How does a small protein hold on to a surface that is both oily and charged? Our target, the ribonuclease P protein component from Sediminitomix flava, offers strands with exposed hydrophobic side chains, bordered by lysines and arginines. A binder has to cover the former without burying the latter unpaired.

Target: MFTEGSSVFSYPFKLYYLPSSQSSETTSFVYPEFLVSVSKRNFKHAVDRNRIKRMIRENYRLHKAILEESGTSLHAIGVVYVGKKIEPFDLMDRKLRKLLYTLGEKA

Starting minibinder, 86 residues: QPVEENVPISIEFGGDSPIEREEGRALYRYLGTRILRRLFVRAFRSETNPEIRDMAFATIMRLERDVRIARVNLRRARRRARLHNQ

The two are predicted to dock like this:
């Protein structure tokens, strides 16, 4: 997994993030904006692209609290799906969690 | 009971009517979409893999359209809110 220039990688994800420069003096954590990009070239049917996006959003919803627990303040996260097939949900779950923990270390 | 424990206090929009809540949602969406566009411009500029650069560029183009739409929606919501408060 590589963490250069505000991105981290763990196949099938390339994850970009925009750090927040705000001091954490507020009493509530603000989650970043979140977007998923899936290649039309690699997945020609919208049903498949939308399924990948839903799986990634669900995995993020289940695990985004990692960012709050580590105090990781970001303006945005962009996930680019670089996989050539629809990977199983449990693989996506493990890989996205790994990336979220890595972001907690970098903040 | 700790006030900040579990409730986002009403977002600071100047009021809580349905029209004012719509204005707040429109503002939030406009600002958030601009932030996402900034992220993907940065991704495009930093990425060397041509397939990923193409994906980032396509995402920028979609987000630019979305910003224009969100801006129009925000203008409409603000006009409606101003009329409601008169």
């Amino acid at each position: 997994m590589f963490t250069e220039g505000s991105s981290v990688f763990s196949y099938p994800f390339k994850l970009y993030y925009l750090p927040s420069s705000q001091s954490s003096e507020t009493t509530s954590f603000v989650y970043p904006e979140f977007l998923v990009s899936v290649s039309k070239r690699n997945f020609k049917h919208a049903v498949d692209r939308n399924r990948i996006k839903r799986m990634i959003r669900e995995n993020y919803r289940l695990h985004k609290a990692i960012l709050e627990e580590s105090g990781t303040s970001l303006h945005a996260i962009g996930v680019v799906y670089v996989g050539k097939k629809i990977e199983p949900f449990d693989l996506m779950d493990r890989k996205l969690r790994k990336l979220l923990y890595t972001l907690g270390e970098k903040a | 009971q700790p006030v900040e424990e579990n409730v986002p206090i009403s977002i600071e929009f100047g009021g809580d009517s349905p029209i004012e809540r719509e204005e707040g949602r429109a503002l939030y969406r406009y600002l958030g979409t601009r932030i996402l566009r900034r992220l993907f411009v940065r991704a495009f500029r930093s990425e060397t893999n041509p397939e990923i650069r193409d994906m980032a560029f396509a995402t920028i183009m979609r987000l630019e359209r979305d910003v224009r739409i969100a801006r129009v929606n925000l203008r409409r919501a603000r006009r409606r809110a101003r009329l409601h408060n008169q």

Every structure and outcome here is computed, not measured. Each round makes a few swaps in the baseline, the best binder so far.

## Round 1

Problem: Would a variant with L39W and E47F lose its grip on the target?

Solution: Yes, its predicted grip loosens greatly, and no reliable pose emerges. On the binder's first helix, L39 nestles against target Y16, Y17, L18, A76 and I77, where tryptophan may not fit. Phenylalanine also cannot replace loop residue E47's salt bridge to target K14 or hydrogen bond to Y16.

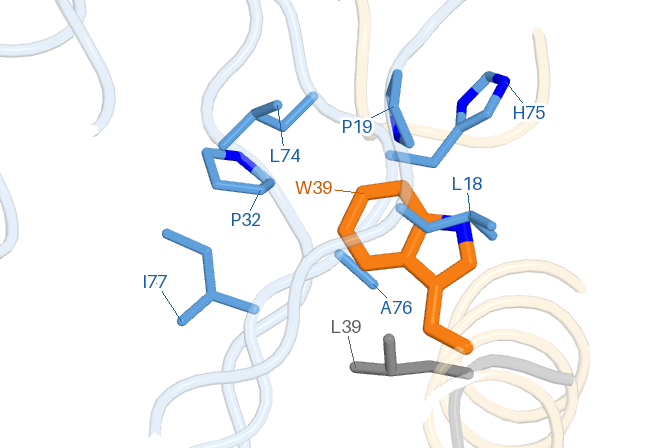
L39W overlaid on the earlier pose near target L18, A76 and I77, with the old side chain gray, the new one orange and target residues blue. Only one of the repeated predictions is pictured each time, with dashes for its possible hydrogen bonds; only those that persist from model to model count as bonds in the text.

## Round 2

Problem: How does the F40G, M55A variant bind compared with the baseline?

Solution: Far more weakly, by prediction, with no dependable pose. F40 covers target L35 and G78, while M55, on the second helix, covers target V38, S39 and V80. Shrinking both probably hollows out the interface.

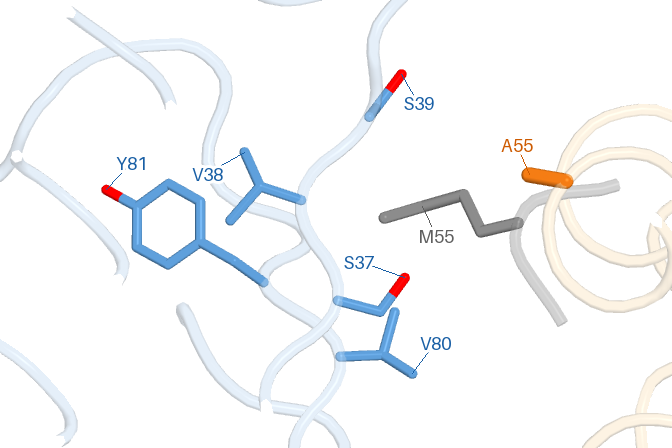
M55A overlaid on the earlier pose near target V38, S39 and V80.

## Round 3

Problem: Do E5W, E12D and A43G push affinity up or down?

Solution: Up, in the model, and this becomes the baseline. The contacts don't explain why. W5 only grazes target E33, position 12 has no steady partner before or after, and G43 mostly gives up alanine's contact with target Y16.

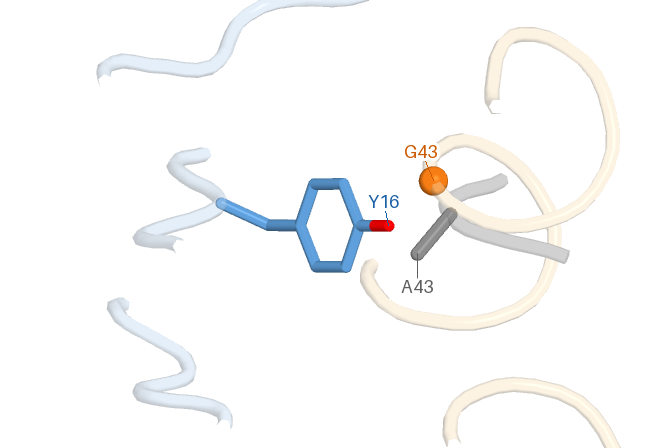
A43G beside target Y16.

## Round 4

Problem: Would E4I with E51Y loosen the grip?

Solution: No, the predicted grip is about the same, so the baseline stays. On the second helix, Y51 trades a salt bridge to target K84 for packing against N42, V82 and K84 and a hydrogen bond to N42, perhaps an even exchange. Binder position 4 remains marginal.

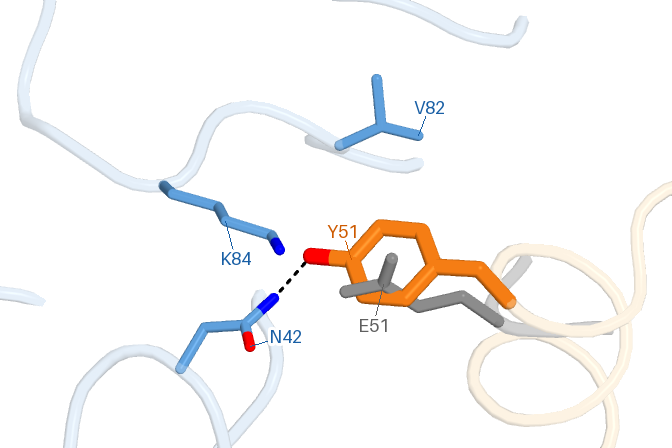
E51Y with target N42, V82 and K84.

## Round 5

Problem: How does the E47S, T59H variant compare?

Solution: It is predicted to bind much more weakly, and its placement is uncertain. Serine lacks the charge and reach E47 uses for target K14 and Y16. Histidine may be too bulky where T59 hydrogen-bonds to target S37.

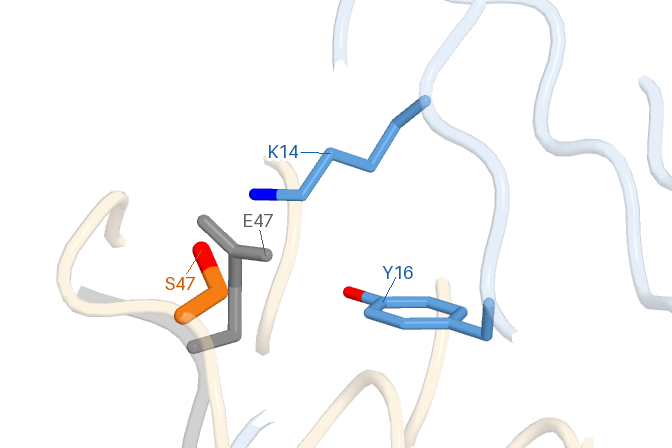
E47S overlaid on the earlier pose near target K14 and Y16.

## Round 6

Problem: Which way do F40Y and R62V move affinity?

Solution: Sharply down, the prediction says. Y40 keeps target L35 and G78, loses Y16, and gains V80 and a hydrogen bond to S37. Binder position 62 has no steady contact either way. Burying a hydroxyl may be costly, but the contacts leave the size of the drop unexplained.

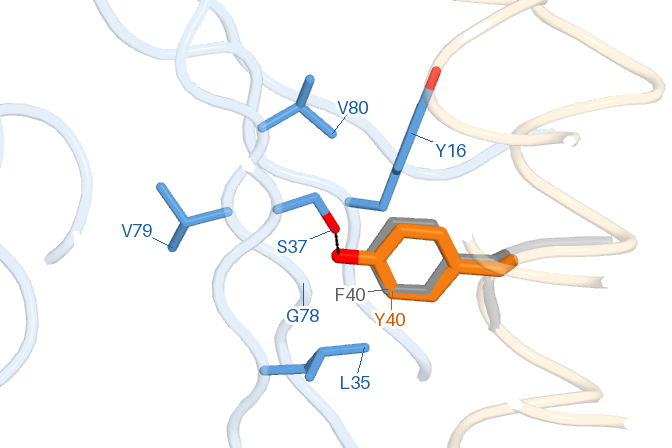
F40Y among target Y16, L35, S37, G78 and V80.

## Round 7

Problem: Would L39F with E51K cost the binder its grip?

Solution: Yes, the modelled loss is large, with no trustworthy pose. A rigid ring may crowd L39's niche, and lysine puts a positive charge where E51 pairs with target K84.

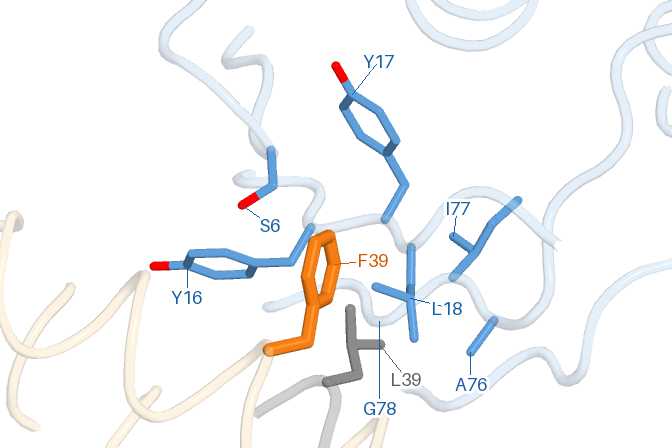
L39F near target Y16, L18, A76 and I77.

## Round 8

Problem: How does binding compare after V3T, I35L and E51I?

Solution: It is predicted to be far weaker, and the pose shifts. T3 loses valine's contact with target R57, binder residue 35 moves from target H75 to L18, and I51 cannot bridge to target K84. The binder's Y28 also loses its hydrogen bond to target E33.

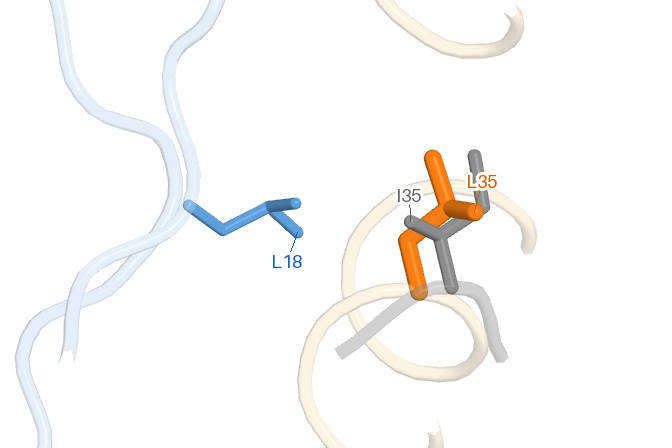
I35L near target L18, with the old binder overlaid on the new pose.

## Round 9

Problem: Do V3I and E51M raise or lower affinity?

Solution: They lower it steeply in the model, leaving no clear pose. Isoleucine enlarges the loop residue touching target R57. Methionine offers target K84 no countercharge, and may lack the compensating contacts tyrosine makes.

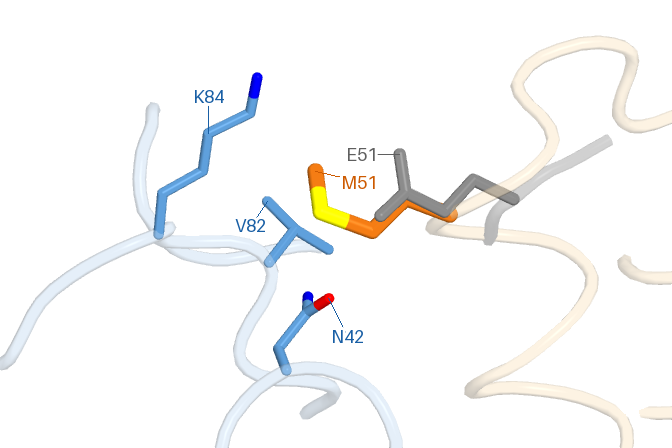
E51M near target N42, V82 and K84.

## Round 10

Problem: Would Y28Q, L36W and R62S weaken the hold?

Solution: Yes, the predicted hold is much weaker. Q28 drops the hydrogen bond to target E33, and S62, like the arginine, has no steady partner. On the first helix, W36 adds target F34 and A76 to leucine's E33 and L35, but the pose shifts, perhaps to accommodate its bulk.

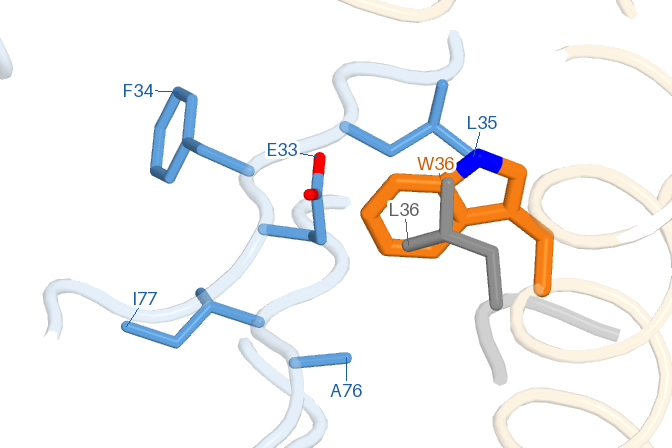
L36W against target E33, F34, L35 and A76.

## Round 11

Problem: How does the L39Q, D54N variant bind?

Solution: Far more weakly, by prediction, without a settled pose. Glutamine brings a polar amide into L39's largely oily niche, and asparagine removes the charge that pairs D54 with target R41.

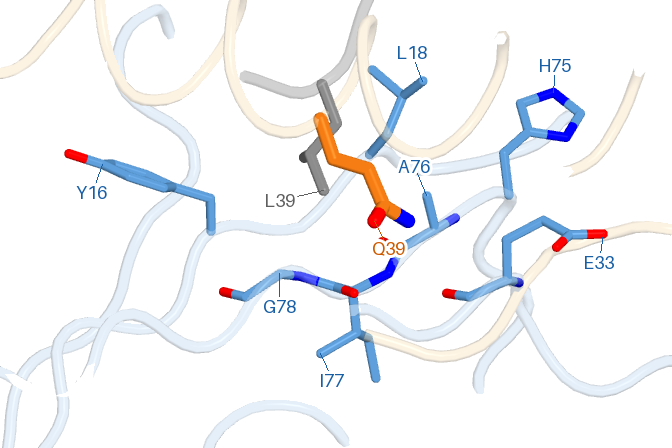
L39Q overlaid on the earlier pose near target Y16, L18 and I77.

## Round 12

Problem: Is affinity higher or lower with E4Q, F40S and R42V?

Solution: Much lower, as computed, and no convincing pose remains. E4 is peripheral, so likelier causes are the loss of F40's ring over target Y16, L35 and G78, and of R42's long chain against target L18.

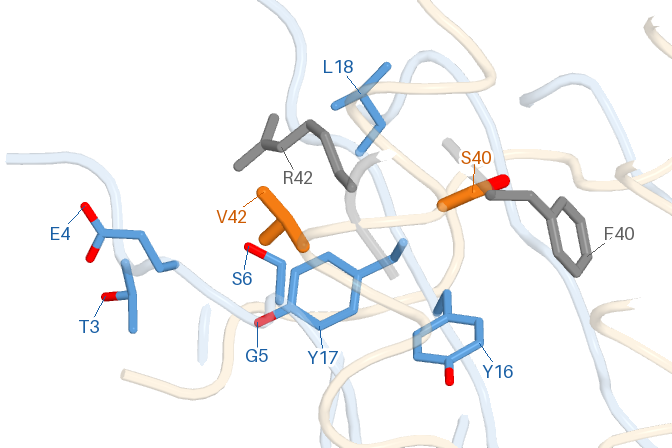
F40S and R42V overlaid on the earlier pose near target S6, Y16 and L18.

## Round 13

Problem: Would L36K with S46T loosen the grip?

Solution: Yes, the predicted grip loosens, though not drastically. K36 keeps leucine's contacts and adds a salt bridge to target E33, while T46 gains a hydrogen bond to target S6. However, binder Y28 lets go of target E33, and binder R42 of target L18. New polar bonds may simply displace existing contacts.

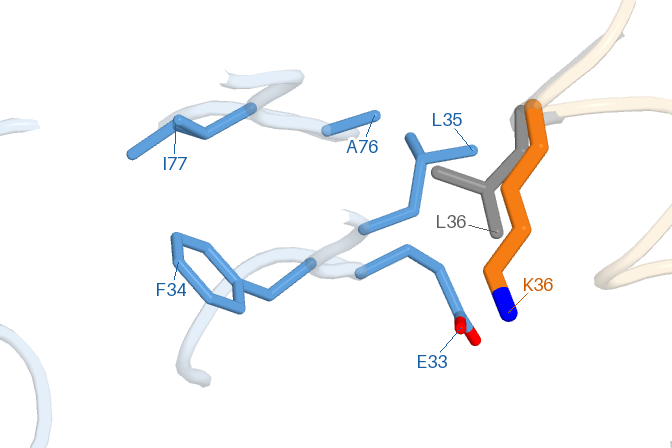
L36K with target E33 and L35.

## Round 14

Problem: How does the L36R, M55Q variant compare?

Solution: Its predicted binding is far weaker, with no reliable placement. Both swaps put polar groups against hydrophobic residues, target L35 for the first and V80 and V82 for the second, which is probably costly.

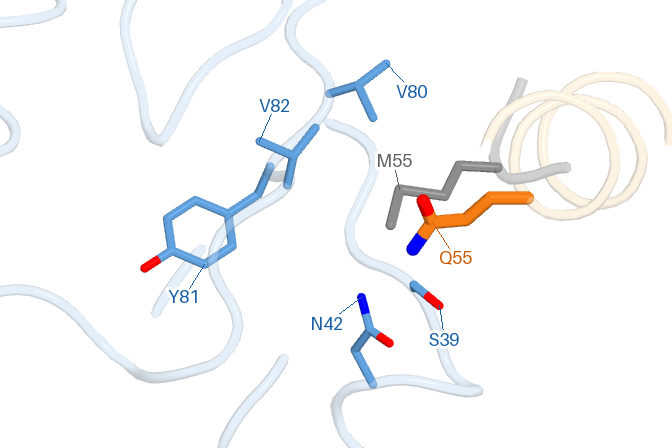
M55Q overlaid on the earlier pose near target S39, V80 and V82.

## Round 15

Problem: Do W5E and P8D push affinity up or down?

Solution: Up, in the model, giving a new baseline with a shifted pose. The restored E5 forms a salt bridge with target K40, where tryptophan only brushed E33. P8 had no steady contact, but D8 bridges to target R49 and K53 and forms a backbone hydrogen bond with V38. Unlike proline, aspartate has a backbone NH, which may help the binder's strand pair with the target's.

Binder N6 also gains a backbone bond to target K40, and binder I9 settles on target L35 and S37. Together the gains seem to outweigh the lost links from binder Y28 to target E33 and binder D54 to target R41.

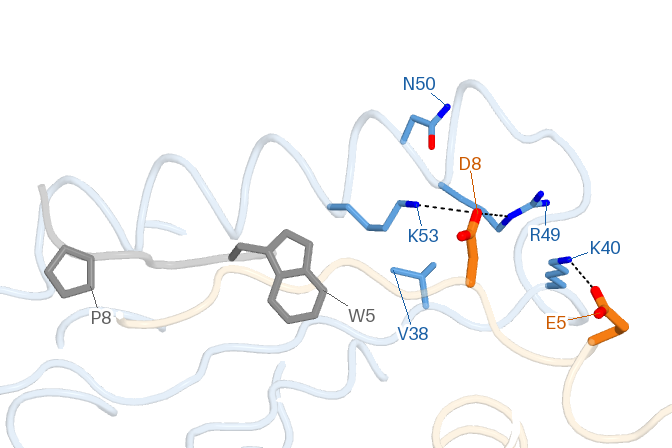
P8D and W5E near target V38, K40, R49 and K53, with the old binder overlaid on the new pose.

## Round 16

Problem: Would E5A, F13N and L36Y cost grip?

Solution: Yes, a great deal, by prediction. A5 forfeits the bridge to target K40, and binder position 13 still only skims target E33. Y36 adds hydrogen bonds to target E33 and the F34 backbone, but binder G14 loses its backbone bond to E33. The larger ring may disturb the strand's fit.

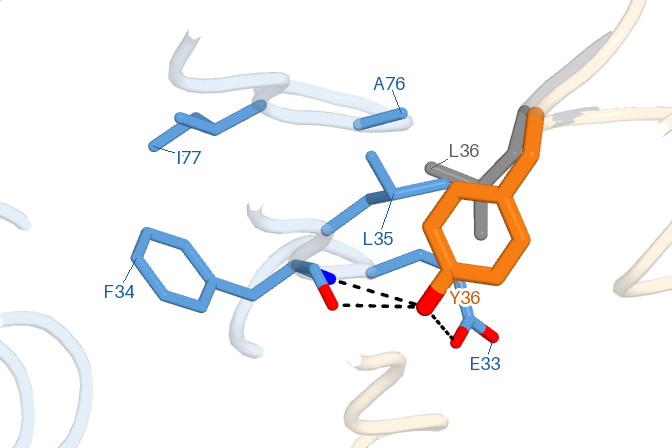
L36Y against target E33, F34 and L35.

## Round 17

Problem: How does binding compare after E5Q, I35G and A56S?

Solution: The model finds it far weaker, with no firm pose. Q5 lacks the charge for target K40, while G35 removes the side chain resting on target H75 and may destabilize the helix. A56 had only slight contact with target Y16.

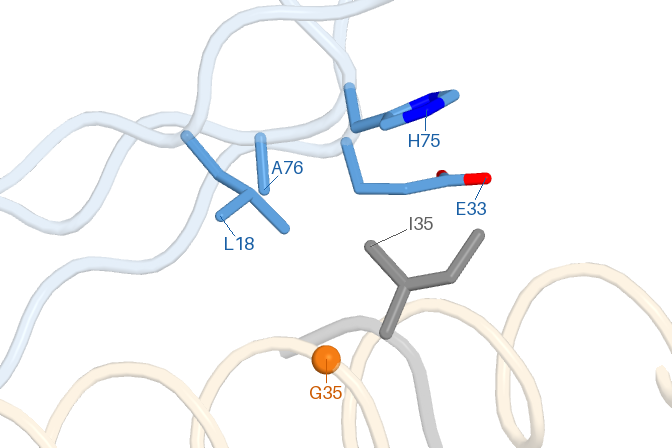
I35G overlaid on the earlier pose near target L18 and H75.

## Round 18

Problem: Which way do D8E, R42Q and E51A move affinity?

Solution: Far down, as predicted, with the pose unresolved. E8 keeps the charge but may overreach target R49 and K53. Glutamine shortens R42, which contacts target S6 and L18, and A51 can bond to neither target N42 nor K84.

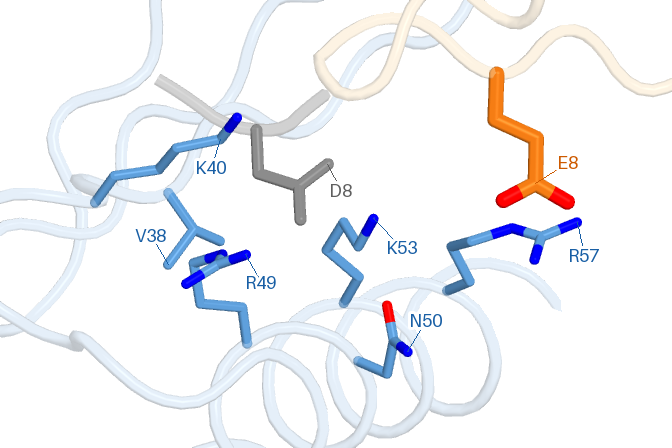
D8E overlaid on the earlier pose near target K40, R49 and K53.

## What this target wants

The best design comes from round 15. It differs from the start by P8D, E12D and A43G, and has a confidently modelled interface and far better predicted binding.

Final sequence: QPVEENVDISIDFGGDSPIEREEGRALYRYLGTRILRRLFVRGFRSETNPEIRDMAFATIMRLERDVRIARVNLRRARRRARLHNQ

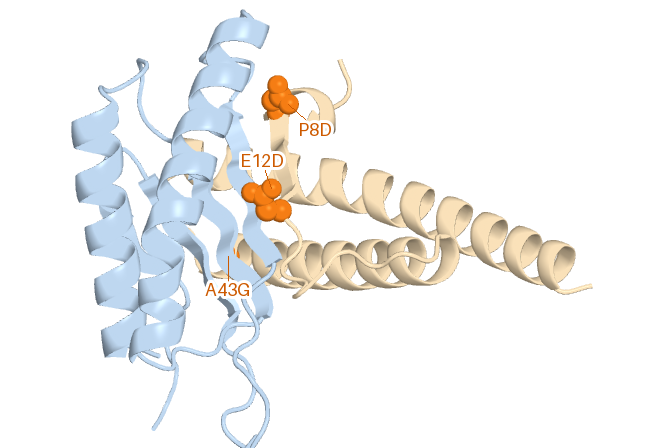
The final complex, with the target pale blue, the binder pale orange and side chains that differ from the start as orange spheres.

The predictions favor a hydrophobic center of well-fitted side chains: binder I35, L36, L39, F40 and M55 over the target's strands. Beside it, they favor a binder strand whose D8, S10 and D12 pair backbones with target V38, V36 and F34.

Around the edge, they favor acids facing the target's bases: E5 with K40, D8 with R49 and K53, D12 with R57, E47 with K14, and E51 with K84. Tyrosine appears tolerable at binder position 51.

They disfavor enlarging, shrinking or adding polarity to the central residues, even when new contacts appear, and generally disfavor removing those acids. Since every round combines swaps, each single-position preference remains an inference.